# Mutating an antibody Fv against a small EDRK-rich factor-like protein

The target was the small EDRK-rich factor-like N-terminal domain-containing protein from Flavilitoribacter nigricans.

Target sequence: MAASAQTATPKVADRQVNQQKRIIKGAKDGEVSKKEAVRLERQQKRINRSKKRAKADGEVTKKERAKLHARQNKASRNIKRAKKNNN

Starting Fv, numbered sequentially along each chain: VH: QVQLVESGPALVKPTQTLTLTCSFSGFSSKDDLAIISWIRQPPGKALEWLALIRFVFGDDYSSSLKTRLTISKDTSKSQVVLTMTNMDPVDTATYYCARFNFDTETESFGFDLWGRGTLVTVSS VL: QPVLTQPPSASGTPGQRVTISCSGSSSNMRNLDISWYQQVPGTAPKLLIYGNNNRPSGVPDRFSGSKSATSASLAISGLQSEDEADYYCAALVYDDTLSWVFGGGTKLTVL

The two are predicted to dock like this:
């Protein structure tokens, strides 16, 4: 069964996969250092914990969805910054 | 010649805790980015993913089994360890460890390296 | 949690082309990376296709993959008796956590 519309976060999930790919690619290409990769993965774990908390209430509100996307936006910028810093 | 070898086989009793070790060899220092998963297959049934660990940082677990699973690594021993609590006869299966590799050109993942598997039997 | 559905069996005669489908339970397959695995009975699975249509080194070009918005397919041309095996599709998903989902498998019989 798919998650209900009230708790489904398909766009957040797509972004979680894509950010994992970016971190791993950056690390394999040498653009992201091991220390930066650890930091970025910790950030991904925190985002996932926030998603689980939002779902635990039985409904993920529009405000909670926006907050998750804002956290992912910050993670996206941090990945980009890590690539520049390690070059 | 990169290899993964699961410990076992194992015979456990219901309620006991299973501990499996995946020993890896032939990895180089650049394999610090490895991602190792455990996957099981009950006799005659489909593959079921259990858990992964990123050598960099972080682990993830099957939603249905997460309260029973712990995955860890010990790079000094070249090992990944899976612990599964409260074993039951339905958990009888071949357990595989597998490398989850990312191809940077295609930006895609696959399990490109598998251990031979180890049979875990849970007797009543 | 997404489910990947495969036909439980498929068959063909040597030299034929056989396809095995893989479809999502409720989902738009557009954003999924599908991989395919061959498992000869009694052995570990072997990667055949990753990223929907990429073949790793050492896999014959008679194995190919494709994906539409609603399903993925593995095609085996020039079928050989050695191709008799179980075939699984898989996808990386983010439901509660980053995880892999395997299809139920397809037993291919070479007649």
């Amino acid at each position: 069964m798919a998650a209900s519309a009230q708790t489904a976060t398909p766009k957040v999930a797509d972004r979680q996969v894509n950010q994992q790919k970016r971190i791993i690619k950056g690390a394999k290409d040498g653009e992201v250092s091991k220390k930066e990769a650890v930091r970025l993965e910790r950030q991904q774990k925190r985002i996932n914990r926030s998603k689980k908390r939002a779902k635990a209430d039985g409904e993920v509100t529009k405000k909670e969805r926006a907050k998750l996307h804002a956290r992912q936006n910050k993670a996206s910028r941090n990945i980009k910054r890590a690539k520049k810093n390690n070059n | 010649q990169v290899q993964l070898v699961e410990s076992g086989p194992a015979l456990v009793k219901p309620t006991q805790t299973l501990t499996l070790t995946c020993s890896f060899s032939g990895f180089s220092s650049k394999d610090d980015l490895a991602i190792i998963s455990w996957i099981r297959q009950p006799p005659g049934k489909a593959l079921e993913w259990l858990a992964l660990i990123r050598f960099v940082f972080g682990d993830d677990y099957s939603s249905s089994l997460k309260t029973r699973l712990t995955i860890s690594k010990d790079t000094s021993k070249s090992q990944v360890v899976l612990t599964m609590t409260n074993m039951d006869p339905v958990d009888t299966a071949t357990y595989y460890c597998a490398r989850f590799n990312f191809d940077t050109e295609t930006e895609s993942f696959g399990f490109d390296l598998w251990g031979r598997g180890t049979l875990v039997t849970v007797s009543s | 949690q997404p489910v990947l559905t495969q036909p439980p069996s498929a068959s063909g005669t040597p030299g034929q082309r056989v396809t095995i489908s893989c479809s999502g339970s409720s989902s738009n397959m557009r954003n999924l990376d599908i991989s395919w695995y061959q498992q000869v009975p009694g052995t570990a699975p072997k990667l055949l296709i990753y990223g929907n249509n990429n073949r790793p080194s050492g896999v014959p070009d008679r194995f190919s993959g494709s994906k539409s918005a609603t399903s993925a397919s593995l095609a085996i041309s020039g079928l050989q008796s050695e191709d008799e095996a179980d075939y699984y599709c898989a996808a990386l998903v983010y439901d509660d956590t980053l995880s892999w989902v395997f299809g139920g498998g397809t037993k291919l019989t070479v007649l």

Every structure and effect on binding described here came from computation, not experiment.

1. The first mutant combined VH V56L with VL T97G. In CDR-H2, Val56 had rested against target Ala37 and Val38, while Thr97 in CDR-L3 grazed target Asn48. It was predicted to bind more tightly and became the running best, the parent of each new mutant until bettered. VH Leu56 spanned target Lys34 and Val38, and VL Asp96 gained a salt bridge to target Lys52. Leucine's longer reach or glycine's flexibility may have helped.

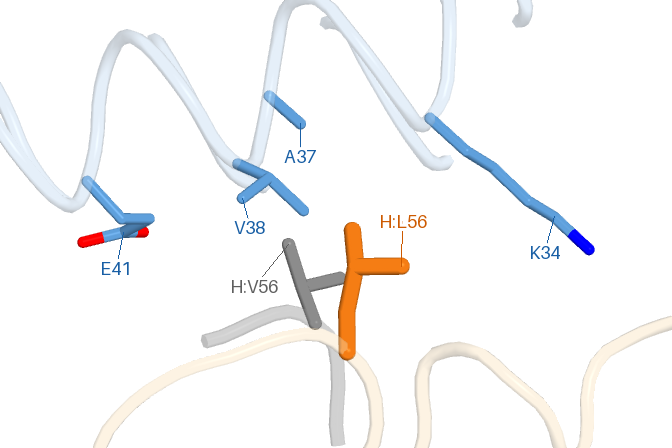
VH V56L is shown near target Lys34, Ala37 and Val38, with the old side chain gray, the new one orange and target residues blue. Only one of the repeated predictions is pictured each time, with dashes for its possible hydrogen bonds; the discussion ignores those that don't recur across predictions.

2. VH I35V/F102M came with VL L92R. Ile35 in CDR-H1 had brushed target Ile24, and Leu92 in CDR-L3 touched target Val17. Phe102 in CDR-H3 lay across target Lys21, Ile24, Lys25 and Lys28. The mutations were predicted to weaken binding greatly. VH Met102 kept that packing but lost a backbone hydrogen bond to target Lys28. VL Arg92 bonded to target Gln20 in place of VH Arg54, suggesting disruption at both sites.

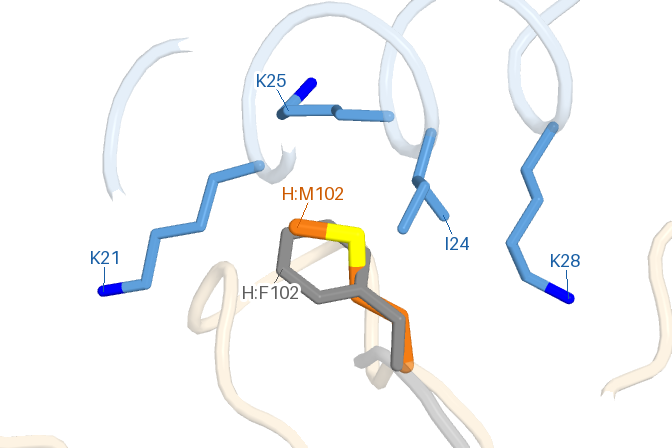
VH F102M is shown with target Lys21, Ile24, Lys25 and Lys28.

3. VH L33G/F57L changed a CDR-H1 leucine touching target Ala27 and Lys28, and a CDR-H2 phenylalanine covering target Val38, Glu41 and Arg42. This mutant was predicted to bind more weakly. VH Leu57 still reached target Ala37 and Glu41, but VH Gly33 made no lasting contact, so lost nonpolar packing was a likely cause.

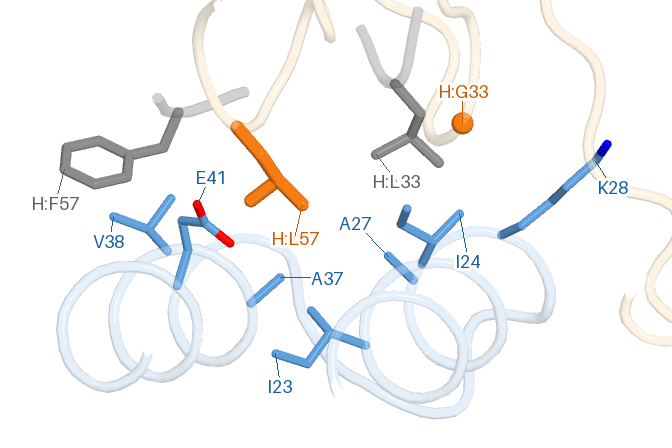
VH L33G/F57L appears with target Ala27, Lys28, Ala37, Val38 and Glu41.

4. VH T104D was paired with VL D96N. Thr104 in CDR-H3 had leaned on target Lys25 and Lys28, while Asp96 bonded to target Asn48 and Lys52. Binding was predicted to weaken sharply. VH Asp104 sat near target Asp29, probably repelling it, and the neutral VL Asn96 gave up the salt bridge.

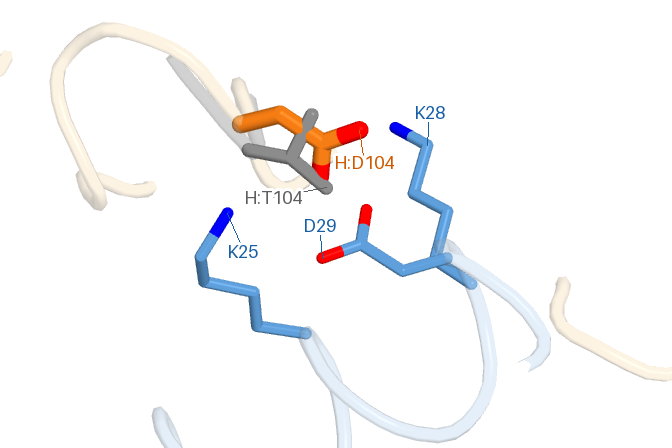
VH T104D is shown beside target Lys25, Lys28 and Asp29.

5. VL D96N returned, again replacing the partner of target Lys52, alongside VH R54Y in CDR-H2, where arginine had hydrogen-bonded to target Gln20. Predicted binding was about unchanged, and neither mutation was kept. VH Tyr54 preserved that bond, and VL Asn96 made backbone hydrogen bonds with target Lys45 and Asn48. The lost salt bridge could apparently be offset, casting suspicion on VH T104D in the previous mutant.

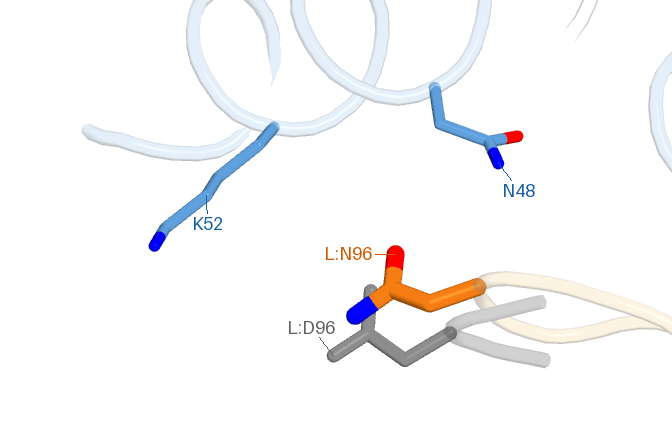
VL D96N appears with target Asn48 and Lys52.

6. VH R54K/F57L was joined by VL W100Y in CDR-L3. Arg54 had bonded to target Gln20, Phe57 covered target Val38, Glu41 and Arg42, and Trp100 had no stable contact. Predicted to bind more tightly, this mutant became the running best. VH Lys54 kept the hydrogen bond and added a salt bridge to target Glu41, despite lying near target Lys45. VH Leu57 fitted against target Ala37, Val38 and Glu41. VL Tyr100 still lacked a partner, so the VH pair seemed the likelier cause, though no mutation was isolated.

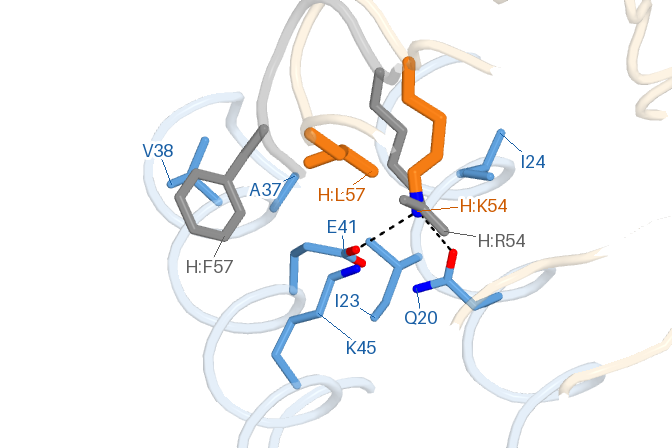
VH R54K/F57L is shown with target Gln20, Ala37, Val38, Glu41 and Lys45.

7. VH L56V accompanied VL Y94T/D96Y. Leu56 had spanned target Lys34 and Val38; in CDR-L3, Tyr94 covered target Gln16, Gln20 and Asn48, and Asp96 paired with target Lys52. The set was predicted to weaken binding. VH Val56 scarcely reached target Val38, VL Thr94 retained only target Gln16, and VL Tyr96 offered packing without a salt bridge. The shorter side chains probably covered too little.

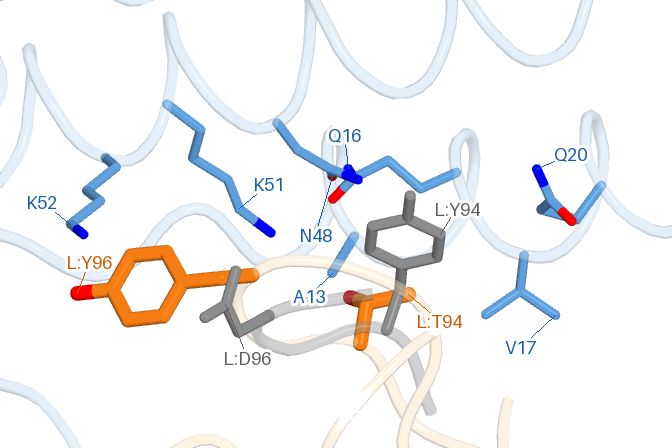
VL Y94T/D96Y appears with target Gln16, Gln20, Asn48 and Lys52.

8. VH L33N/N101T came with VL L92I. Leu33 had touched target Ala27 and Lys28, Asn101 in CDR-H3 grazed that lysine, and Leu92 met target Val17. Predicted binding hardly moved, and the running best stood. VH Thr101 had no stable contact, but VH Asn33 still touched target Lys28 and VL Ile92 kept target Val17, which perhaps sufficed.

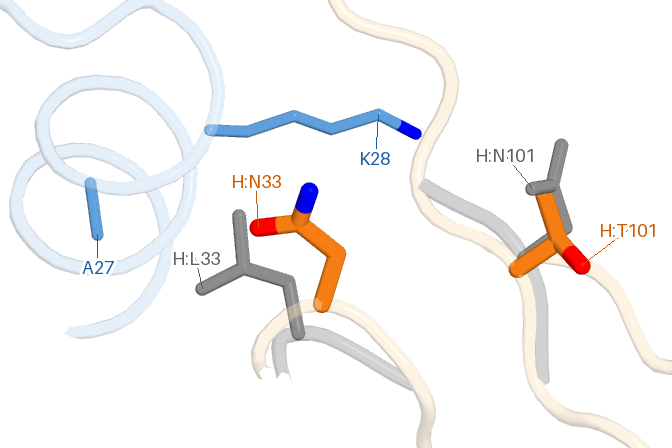
VH L33N/N101T is shown near target Ala27 and Lys28.

9. VH F102Y/S108N was combined with VL D96S. Phe102 had covered target Ile24 and the surrounding lysines, Ser108 in CDR-H3 skimmed target Lys21, and Asp96 paired with target Lys52. The mutant was predicted to bind more weakly. VH Asn108 gained a hydrogen bond to target Lys21, but VH Tyr102 lost packing against target Lys28 while keeping the backbone bond, and VL Ser96 formed no salt bridge. The losses apparently outweighed the gain.

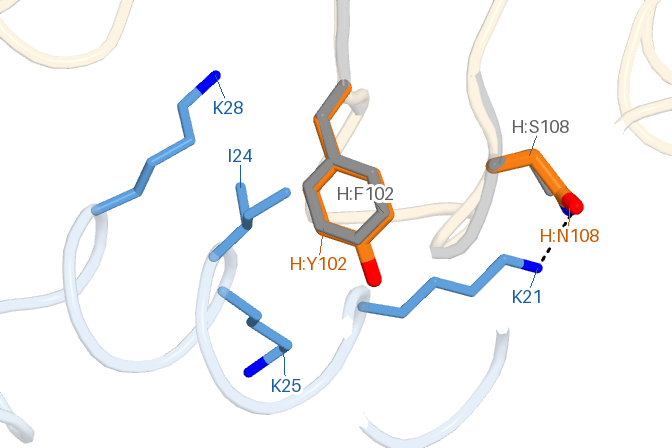
VH F102Y/S108N appears with target Lys21, Ile24, Lys25 and Lys28.

10. VH L33W/L57N/S108D replaced the leucine on target Ala27 and Lys28, the leucine on target Ala37, Val38 and Glu41, and the serine near target Lys21. Binding was predicted to weaken. VH Trp33 touched only target Lys28, VH Asp108 found no salt bridge, and VH Asn57 lost contact, probably because a small amide suited that partly nonpolar patch poorly.

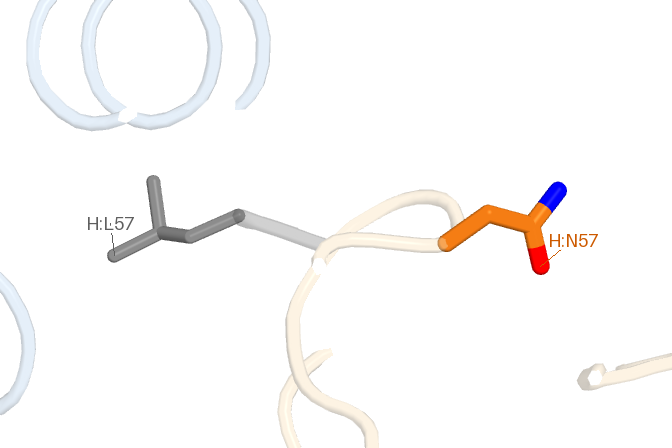
VH L57N is shown with the old binder overlaid on the new pose and no target residue near enough to draw.

11. VH T104I went with VL G97A/L98I. Thr104 had contacted target Lys25 and Lys28; in CDR-L3, Gly97 brushed target Asn48 and Leu98 met target Gln20. These mutations were predicted to weaken binding. VH Ile104 added contact with target Asp29, but VL Ile98 disengaged, and VL Leu92 and Tyr94 lost packing. An added methyl group or altered branching may have reshaped CDR-L3.

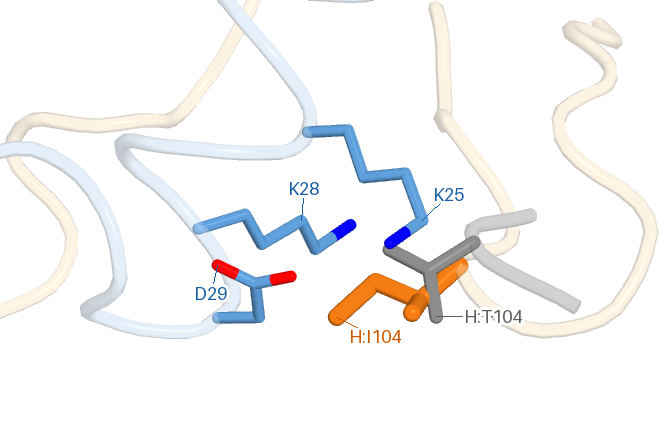
VH T104I appears beside target Lys25, Lys28 and Asp29.

12. VH D32G/L57R altered a CDR-H1 aspartate salt-bridged to target Lys34 and the leucine on target Ala37, Val38 and Glu41. The result was predicted to bind more weakly. Neither new residue held a contact, even with target Glu41 as a possible partner for arginine. Both the lost charge pair and the lost packing plausibly mattered.

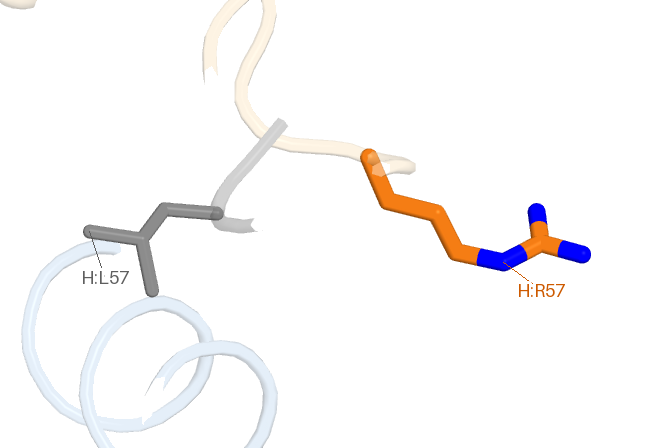
VH L57R is shown with the old binder superimposed on the new pose and no target residue within drawing range.

13. VH L56F was tried with VL Y94P/D95V. Leu56 had touched target Lys34 and Val38, Tyr94 covered target Gln16, Gln20 and Asn48, and Asp95 shared a backbone hydrogen bond with target Lys51. The combination was predicted to weaken binding. VH Phe56 kept both partners, whereas VL Pro94 reached only target Ala13 and VL Val95 lost its bond, pointing to CDR-L3 as the likelier cause.

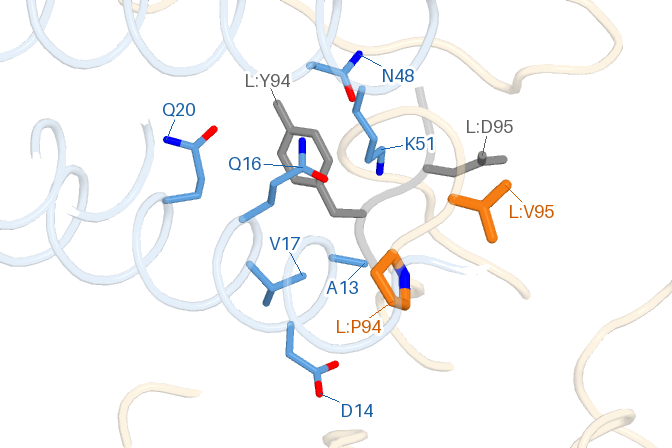
VL Y94P/D95V appears with target Ala13, Gln16, Gln20, Asn48 and Lys51.

14. VH F102E and VL Y94N/D95R replaced the ring over target Ile24, the ring against target Gln16, Gln20 and Asn48, and the aspartate bonded to target Lys51. This mutant was predicted to bind far more weakly. VH Glu102 retained only target Lys25, and VL Arg95 had no partner. VL Asn94 hydrogen-bonded to target Gln20 and Lys51, but such polar contacts seemingly could not replace aromatic packing.

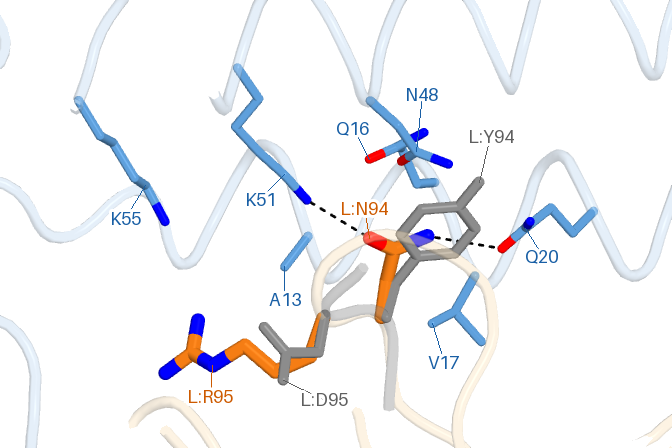
VL Y94N/D95R is shown with target Ala13, Gln16, Gln20 and Lys51.

15. VH L56A/L57Y changed the adjacent leucines that together covered target Lys34, Ala37, Val38 and Glu41. Binding was predicted to weaken. VH Tyr57 reached target Ile24, Ala37 and Val38, but VH Ala56 only skimmed its partners, and VH Leu33 slipped off target Lys28. Alanine was probably too short, although tyrosine's bulk may have contributed.

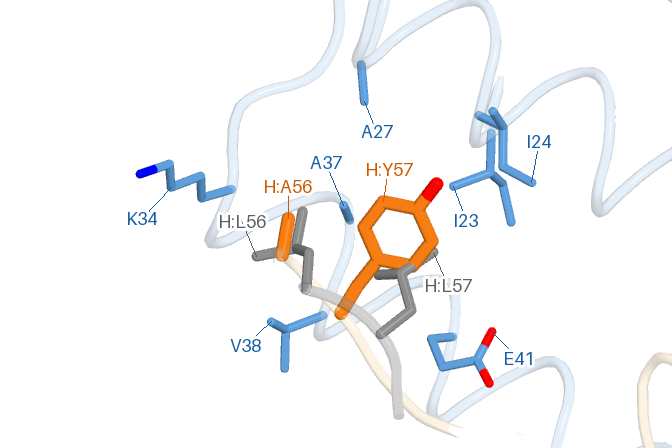
VH L56A/L57Y appears with target Ile24, Lys34, Ala37 and Val38.

16. VH D59G/F109R came with VL N31G. Asp59 in CDR-H2 had grazed target Lys45, Phe109 in CDR-H3 rested on target Lys21, and Asn31 in CDR-L1 hydrogen-bonded to target Asp14. The mutant was predicted to bind more weakly. VH Arg109 disengaged, VL Gly31 lost the bond, and VH Phe102 and Thr104 left target Lys28. A positive charge facing these lysines may have displaced CDR-H3.

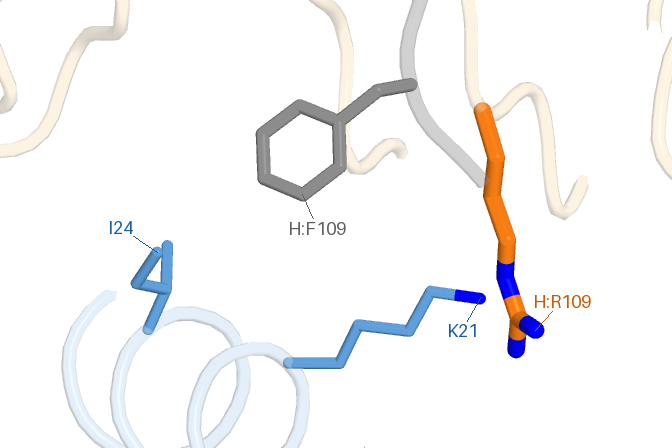
VH F109R is shown near target Lys21 and Ile24.

17. VH F102W and VL L98Y enlarged the residues lying on the target's Ile24 patch and Gln20, respectively. The pair was predicted to weaken binding greatly. Both kept their packing partners, but the backbone hydrogen bond to target Lys28 vanished, as did the bond from VH Lys54 to target Gln20. Extra bulk may have pushed these polar groups out of alignment.

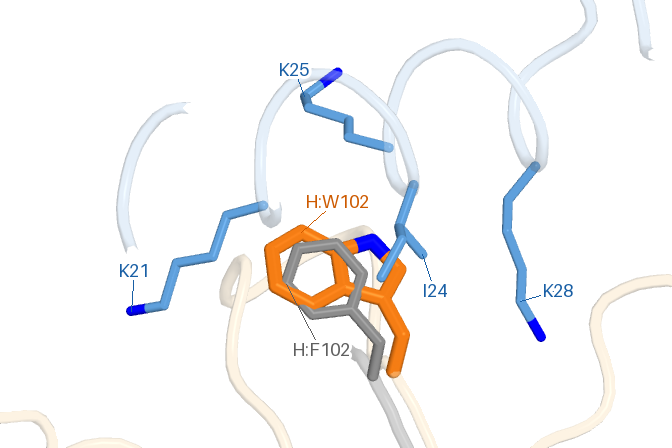
VH F102W appears with target Lys21, Ile24, Lys25 and Lys28.

18. VH N101W was paired with VL Y94E. Asn101 had lightly touched target Lys28, while Tyr94 covered target Gln16, Gln20 and Asn48. The mutant was predicted to bind much more weakly. VL Glu94 gained a salt bridge to target Lys51 but left target Gln20 and Asn48. VH Trp101 found no partner, and VH Asp60 lost its salt bridge to target Lys45. The new charge pair apparently could not compensate.

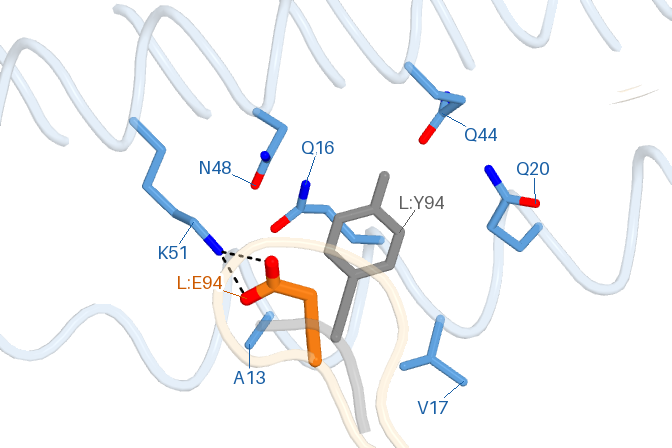
VL Y94E is shown with target Gln16, Gln20, Asn48 and Lys51.

The best design overall was mutant 6, carrying VH R54K/V56L/F57L and VL T97G/W100Y. It was predicted to bind far more tightly than the starting Fv.

Final sequence: VH: QVQLVESGPALVKPTQTLTLTCSFSGFSSKDDLAIISWIRQPPGKALEWLALIKFLLGDDYSSSLKTRLTISKDTSKSQVVLTMTNMDPVDTATYYCARFNFDTETESFGFDLWGRGTLVTVSS VL: QPVLTQPPSASGTPGQRVTISCSGSSSNMRNLDISWYQQVPGTAPKLLIYGNNNRPSGVPDRFSGSKSATSASLAISGLQSEDEADYYCAALVYDDGLSYVFGGGTKLTVL

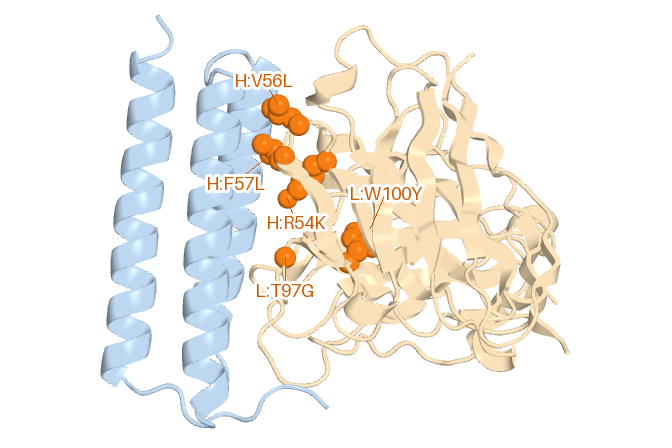
The final complex is shown with the target pale blue, the binder pale orange and side chains that differ from the start as orange spheres.

The predictions favored nonpolar packing along this target's lysine-rich helices, supported by well-placed charges. Because mutations came in groups, each preference remained an inference. Packing relied on phenylalanine at VH 102 and 109, tyrosine at VL 94, and leucines at VH 56 and 57 around target Val38. Favored charges were aspartates at VH 32 and VL 96, facing target Lys34 and Lys52, and lysine at VH 54, facing target Glu41. VH Asp60 and VL Asp33, never mutated, paired with target Lys45 and Lys21.

The predictions disfavored mutants that resized VH Phe102, removed the ring at VL 94, shortened VH 56 or put asparagine or arginine at VH 57. They also argued against an acid beside target Asp29, a base facing target Lys21, and trading broad packing for an isolated polar bond.